Engineer: We have a 93-residue minibinder against a deoxycytidine triphosphate deaminase from the Bacteroidota/Chlorobiota group.

The target sequence is: MHLLSADDTRQRLDGLVHFDTQSSAARDGLDLTVAAVFAFTGPGQLDFGGDEERPAERRRLDPEKRAPDDDYGWWNLDAGSYAVRFNESVELSAGRLALLTPHERLLRTAAHHPVCALRAPREASEALEAVLSVGSAGVHIKENARLSTLLLFEEGG

The starting design is: MEEILEVLREFLENIDPEEFSRSAYYLVKDIIEDRIDELEEVGDEEEAMEVLRRFRRFAARMVRWYEEEGLEANRKFFRELKEALEELLERYR

Structure prediction before any mutation:
Amino acid sequence: MHLLSADDTRQRLDGLVHFDTQSSAARDGLDLTVAAVFAFTGPGQLDFGGDEERPAERRRLDPEKRAPDDDYGWWNLDAGSYAVRFNESVELSAGRLALLTPHERLLRTAAHHPVCALRAPREASEALEAVLSVGSAGVHIKENARLSTLLLFEEGG
Amino acid sequence: MEEILEVLREFLENIDPEEFSRSAYYLVKDIIEDRIDELEEVGDEEEAMEVLRRFRRFAARMVRWYEEEGLEANRKFFRELKEALEELLERYR
């Protein structure tokens, strides 16, 4: 498997906000932008066979503007677990794998999410999400913040 | 390609910020502008069609999201965008 360049990865994503900001000449992968944050409000359910599987209940959180004239607001999150949904989505066909990774910047806020392997097949209609764990100091996340990087891999010869 | 760029630019001019939240307005504007930049960089018509196909998929996802949120004006906007992209794709197939 080999890691695709930012340019090649761009061709597999939809919903990029600003390619130049979300990419780097020095490294591959594309930074993802936060579209929504959800608090979990009730337990999910997992079983062996899948017939009793149920996702956790959750509630969308509204961002808050710091000043009335701001274009974007902030999610001011207390310690806890949250679902984060990104603006971007990726389609994966056979022979492709993506890793949804925490951005290095996120570590400096004492928050994290696990690396998630995204397996083929995957439709672009499926939302990209991560479970964000927020430490005791909390974290402030602005709308469209870059807190994750998507790495896309292709089966090599 | 000039026709495709003109359609997208015209769509940008017709965005009504009073129908969106301000954050949605600025996000949508940035996304359309990025797609226009991408289209100006493509080397041939097939590459342009792939950009449009990805953009159409995004528009379709946003229709579903705004339907889920009950934001009718946003849903209508992205449905109109999706339909404009579908027409372009059929025209240049």

How does it sit?

Analyst: Its second helix lies along the target's Arg10, Val17, Asp71 and Tyr72. Its third helix meets the target's Gln11, Asp14, Arg60 and the stretch from Arg85 to Ser89. These structures and all the binding effects, however plausible, are computed rather than measured.

Engineer: The binder's Asp34 forms a salt bridge with the target's Arg10, rests against Val17 and His18, and hydrogen-bonds to Phe19's backbone. Assess whether Asp34 to Gln damages binding.

Analyst: It does; predicted binding suffers, so the starting design remains the baseline. Gln keeps the packing and hydrogen bond but loses the salt bridge. A few contacts elsewhere come and go, but the missing negative charge is the likely cause.

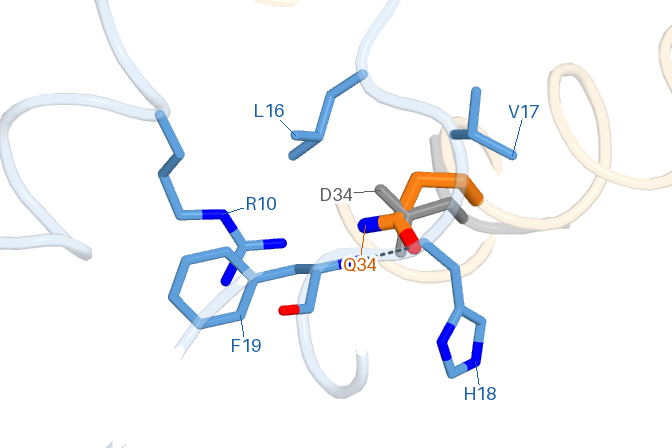
Asp34 to Gln near the target's Arg10, Val17, His18 and Phe19, with the old side chain gray, the new one orange and target residues blue. Dashes in these pictures mark polar contacts in a single prediction; a bond that most other predictions lack is treated as absent in the text.

Engineer: The binder's Arg61 pairs with the target's Asp14, hydrogen-bonds to Asn87's backbone and contacts Ser89 and Ser125. Our Arg64 only grazes Ser125. Would Arg61 to Ile with Arg64 to Asp hurt the grip?

Analyst: Yes, it is predicted to weaken it greatly. No reliable binding arrangement emerges. Ile cannot make Arg61's polar contacts, which may explain it, though the two edits can't be judged separately.

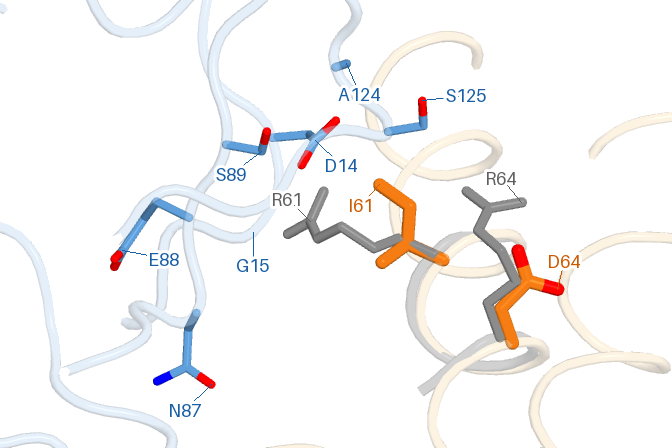
Arg61 to Ile and Arg64 to Asp, laid onto the baseline pose near the target's Asp14, Asn87 and Ser125.

Engineer: Our Glu41 forms a salt bridge with the target's Arg10, while our Arg57 brushes Asp14, Glu91 and Ala124. With Glu41 to Asp and Arg57 to Phe, is binding tightened or loosened?

Analyst: Much loosened, by the look of the prediction. The binder's placement becomes uncertain. The shorter Asp may fall short of Arg10, and Phe removes a positive charge near two acids. Either could contribute.

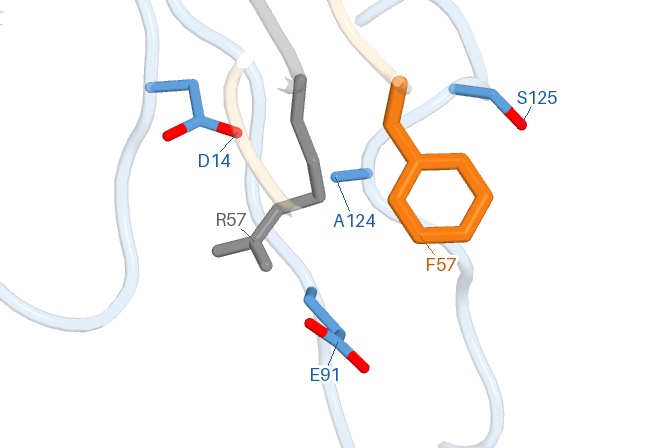
Arg57 to Phe near the target's Asp14, Glu91 and Ala124.

Engineer: Our Trp65 lies against the target's Ala35 and Arg85. Assess whether Trp65 to Glu, together with Arg61 to His at the Asp14 contact, damages binding.

Analyst: It does; predicted binding suffers badly, and no convincing complex forms. His is shorter than Arg and mostly neutral, while Glu gives up nonpolar surface. Both variants replacing Arg61 fare poorly, but each carries another edit.

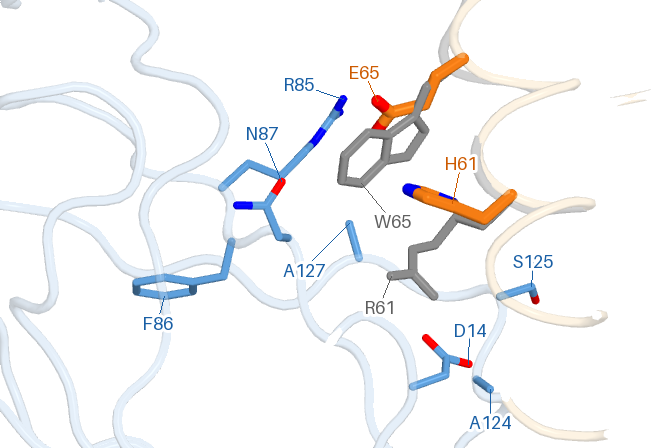
Arg61 to His and Trp65 to Glu, laid onto the baseline pose near the target's Asp14, Arg85 and Asn87.

Engineer: Our Asp30 just reaches the target's Val17 and Tyr72. Would Asp30 to Glu hurt the grip?

Analyst: Yes, the prediction is far weaker. The binder shifts, Glu finds no lasting contact, and our Leu27 leaves the target's Asn87. A longer acid may be awkward beside the nonpolar Val17.

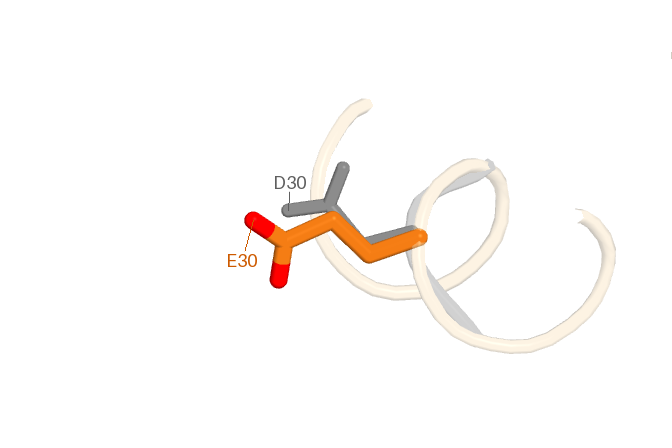
Asp30 to Glu, with the old binder laid onto the new pose and no target residue close enough to draw.

Engineer: Our Arg57 again skims the target's Asp14, Glu91 and Ala124, and our Arg64 skims Ser125. With Arg57 to Phe and Arg64 to Lys, is binding tightened or loosened?

Analyst: Loosened sharply, as modelled. Phe settles against Ala124, and Lys makes no consistent contact. Both Phe57 variants do badly, suggesting that this acidic neighborhood prefers Arg, though neither isolates the edit.

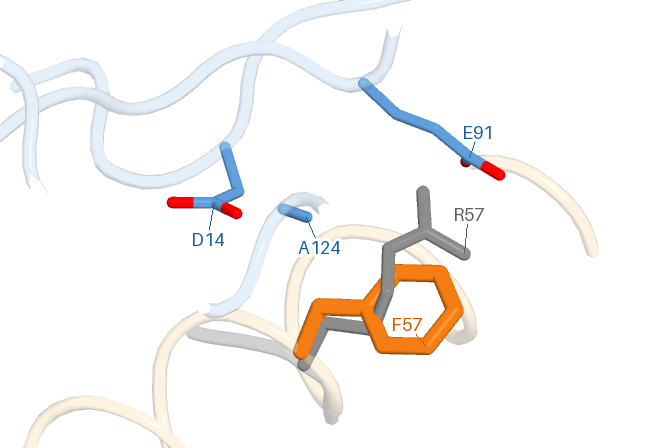
Arg57 to Phe beside the target's Asp14, Glu91 and Ala124.

Engineer: Our Asp30 sits at the edge of the target's Val17 and Tyr72, and our Leu71, in a loop, has no regular contact. Assess whether Asp30 to Leu with Leu71 to Met damages binding.

Analyst: It doesn't; predicted binding improves, and both edits enter the baseline. Leu30 packs against Val17, while Met71 has no firm contact. Our Arg57 gains a salt bridge to Asp14, although our Leu27 loses Asn87 and our Trp65 loses Ala35. Covering Val17 with a nonpolar side chain plausibly helps, but the credit belongs to the pair.

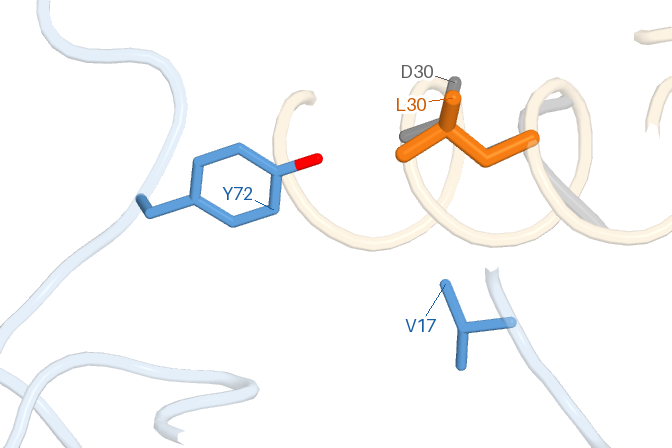
Asp30 to Leu beside the target's Val17 and Tyr72.

Engineer: In this baseline, our Arg57 forms salt bridges with the target's Asp14 and Glu91. Would Arg57 to Glu hurt the grip?

Analyst: Yes, a large loss is predicted, with no trustworthy pose. Glu would face two acids with their own charge, so attraction probably becomes repulsion.

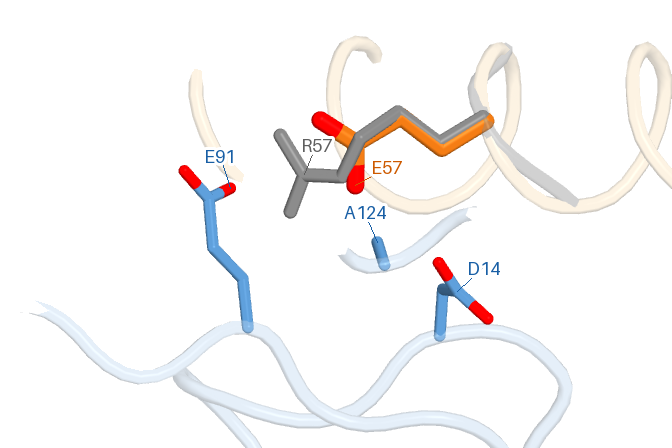
Arg57 to Glu, laid onto the baseline pose near the target's Asp14 and Glu91.

Engineer: Our Leu27 rests on the target's Val17. With Leu27 to Ile, is binding tightened or loosened?

Analyst: Greatly loosened, going by the prediction. The binder moves, Ile has no dependable contact, and our Arg22 stops packing against the target's Asp71. Ile is just as nonpolar but branches nearer the backbone, so shape seems to matter.

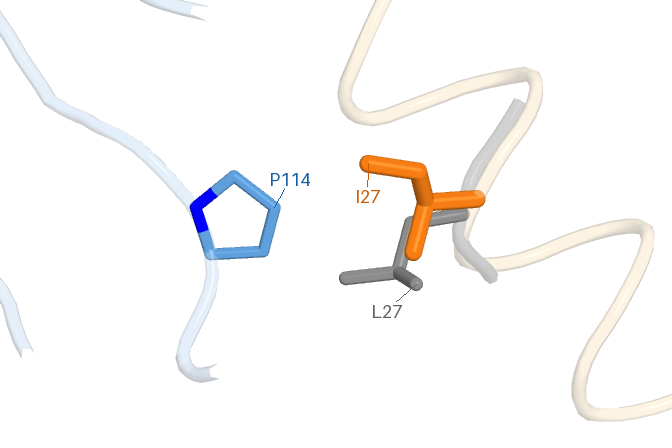
Leu27 to Ile near the target's Pro114, with the old binder laid onto the new pose.

Engineer: Our Ile31 also leans on the target's Val17. Assess whether Ile31 to Tyr damages binding.

Analyst: It does; modelled binding falls steeply. Tyr lies against Gly15 and Leu16 instead. Our Arg57 and Trp65 gain some packing, but our Phe58 and Arg61 lose their contact and salt bridge, respectively, with the target's Asp14. The bulky ring may crowd that loop.

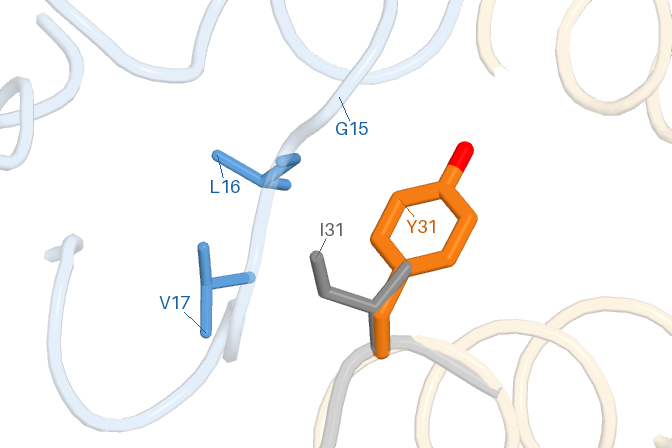
Ile31 to Tyr beside the target's Gly15, Leu16 and Val17.

Engineer: Our Arg54 lies along the target's Gln11 and hydrogen-bonds to its backbone. Would Arg54 to Tyr hurt the grip?

Analyst: Yes, it is expected to weaken it severely. The binder has no well-defined placement. A rigid ring probably cannot copy the way flexible Arg reaches that backbone.

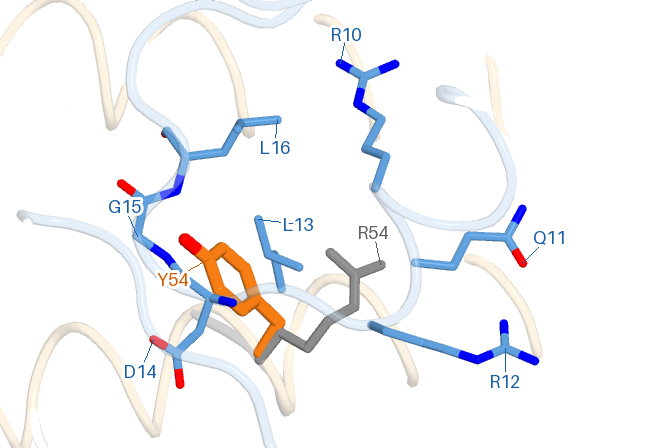
Arg54 to Tyr, laid onto the baseline pose near the target's Arg10, Gln11 and Asp14.

Engineer: Our Asp34 pairs with the target's Arg10 and touches Val17 through Phe19, and our Arg57 pairs with Asp14 and Glu91. With Asp34 to Met and Arg57 to Lys, is binding tightened or loosened?

Analyst: Far looser in the prediction, with no credible docking. Met forfeits the charge, as Gln does, and the side-chain hydrogen bonding too. Lys stays positive but is shorter than Arg. Their separate effects are unknown.

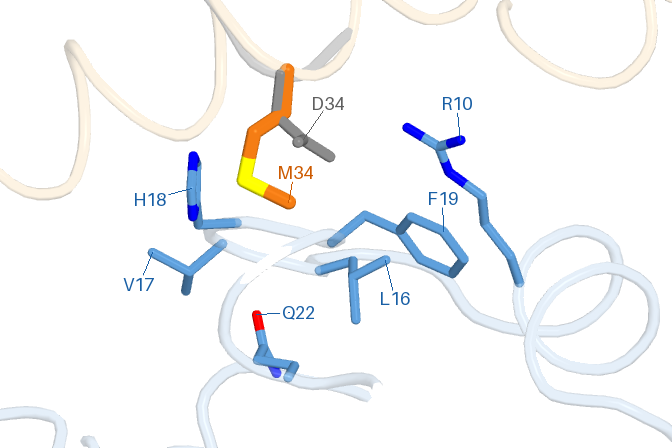
Asp34 to Met, laid onto the baseline pose near the target's Arg10, Val17, His18 and Phe19.

Engineer: Our Trp65 now packs only against the target's Arg85. Assess whether Trp65 to Leu damages binding.

Analyst: It doesn't; predicted binding improves, and Leu65 joins the baseline. Leu keeps the Arg85 contact. Our Arg54 gains a hydrogen bond to the target's Gln11, our Phe58 reaches Asn87 and our Arg61 packs against Ser125, though our Arg22 loses packing with Asp71. A smaller nonpolar side chain may let the third helix seat better.

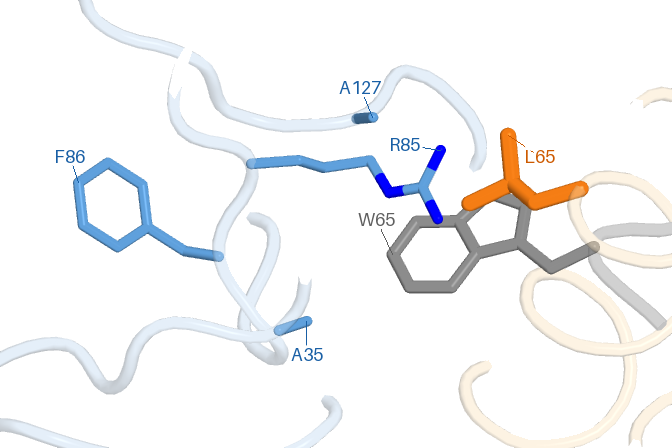
Trp65 to Leu near the target's Ala35, Arg85 and Phe86.

Engineer: Our Tyr66 hardly contacts the target's Arg60. Would Tyr66 to Gln hurt the grip?

Analyst: Yes, predicted binding drops a long way. Gln makes no stable contact. The new Arg54 and Phe58 contacts disappear, as does one between our Met71 and the target's Arg60. Tyr66's faint contact doesn't explain this; perhaps it supports the binder's own fold.

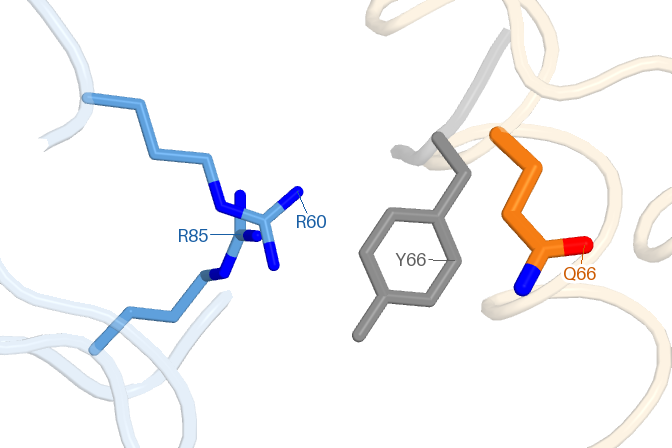
Tyr66 to Gln near the target's Arg60 and Arg85.

Engineer: Our Tyr26 rests against the target's Asp71 and has a backbone hydrogen bond with Tyr72. With Tyr26 to Lys, is binding tightened or loosened?

Analyst: Heavily loosened, as computed. The binder shifts, and Lys finds no lasting partner. Our Arg22 and Arg57 lose their salt bridges to the target's Asp71 and Asp14, and our Phe58 leaves Asn87. The ring's broad surface seems more useful here than a complementary charge.

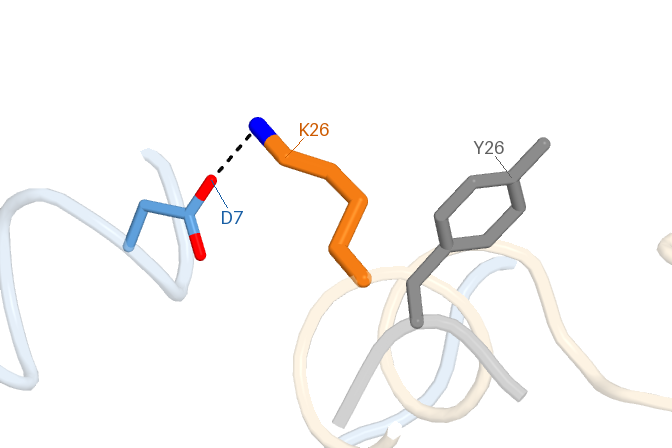
Tyr26 to Lys near the target's Asp7, with the old binder laid onto the new pose.

Engineer: Which design comes out best?

Analyst: The one carrying Asp30 to Leu, Trp65 to Leu and Leu71 to Met. It is predicted to bind far better than the start, with a confidently modelled interface.

Its sequence is: MEEILEVLREFLENIDPEEFSRSAYYLVKLIIEDRIDELEEVGDEEEAMEVLRRFRRFAARMVRLYEEEGMEANRKFFRELKEALEELLERYR

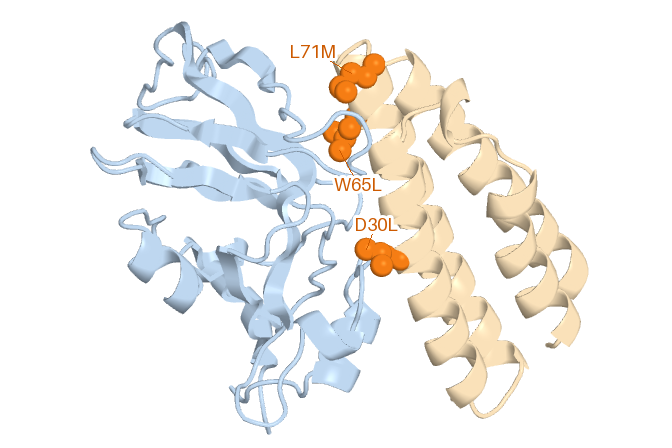
The final complex, with the target pale blue, the binder pale orange and side chains that differ from the start as orange spheres.

Engineer: What does this target want from a binder?

Analyst: The predictions favor nonpolar packing around the target's Val17, supplied by our Leu27, Ile31 and probably Leu30, with charged partners alongside. They favor our Asp34 facing the target's Arg10, Arg54 at Gln11, and Arg57 at Asp14. Our Arg61 also appears important there, though the evidence comes from paired edits.

They prefer our Tyr26 against the target's Asp71 and Tyr72 loop, Leu over Trp at our position 65 against Arg85, and keeping our Tyr66. On the binder, they argue against neutralizing Asp34, reversing Arg57's charge, or putting Tyr at 31 or 54. Even mild edits, such as Leu27 to Ile or Asp30 to Glu, are predicted to unseat it.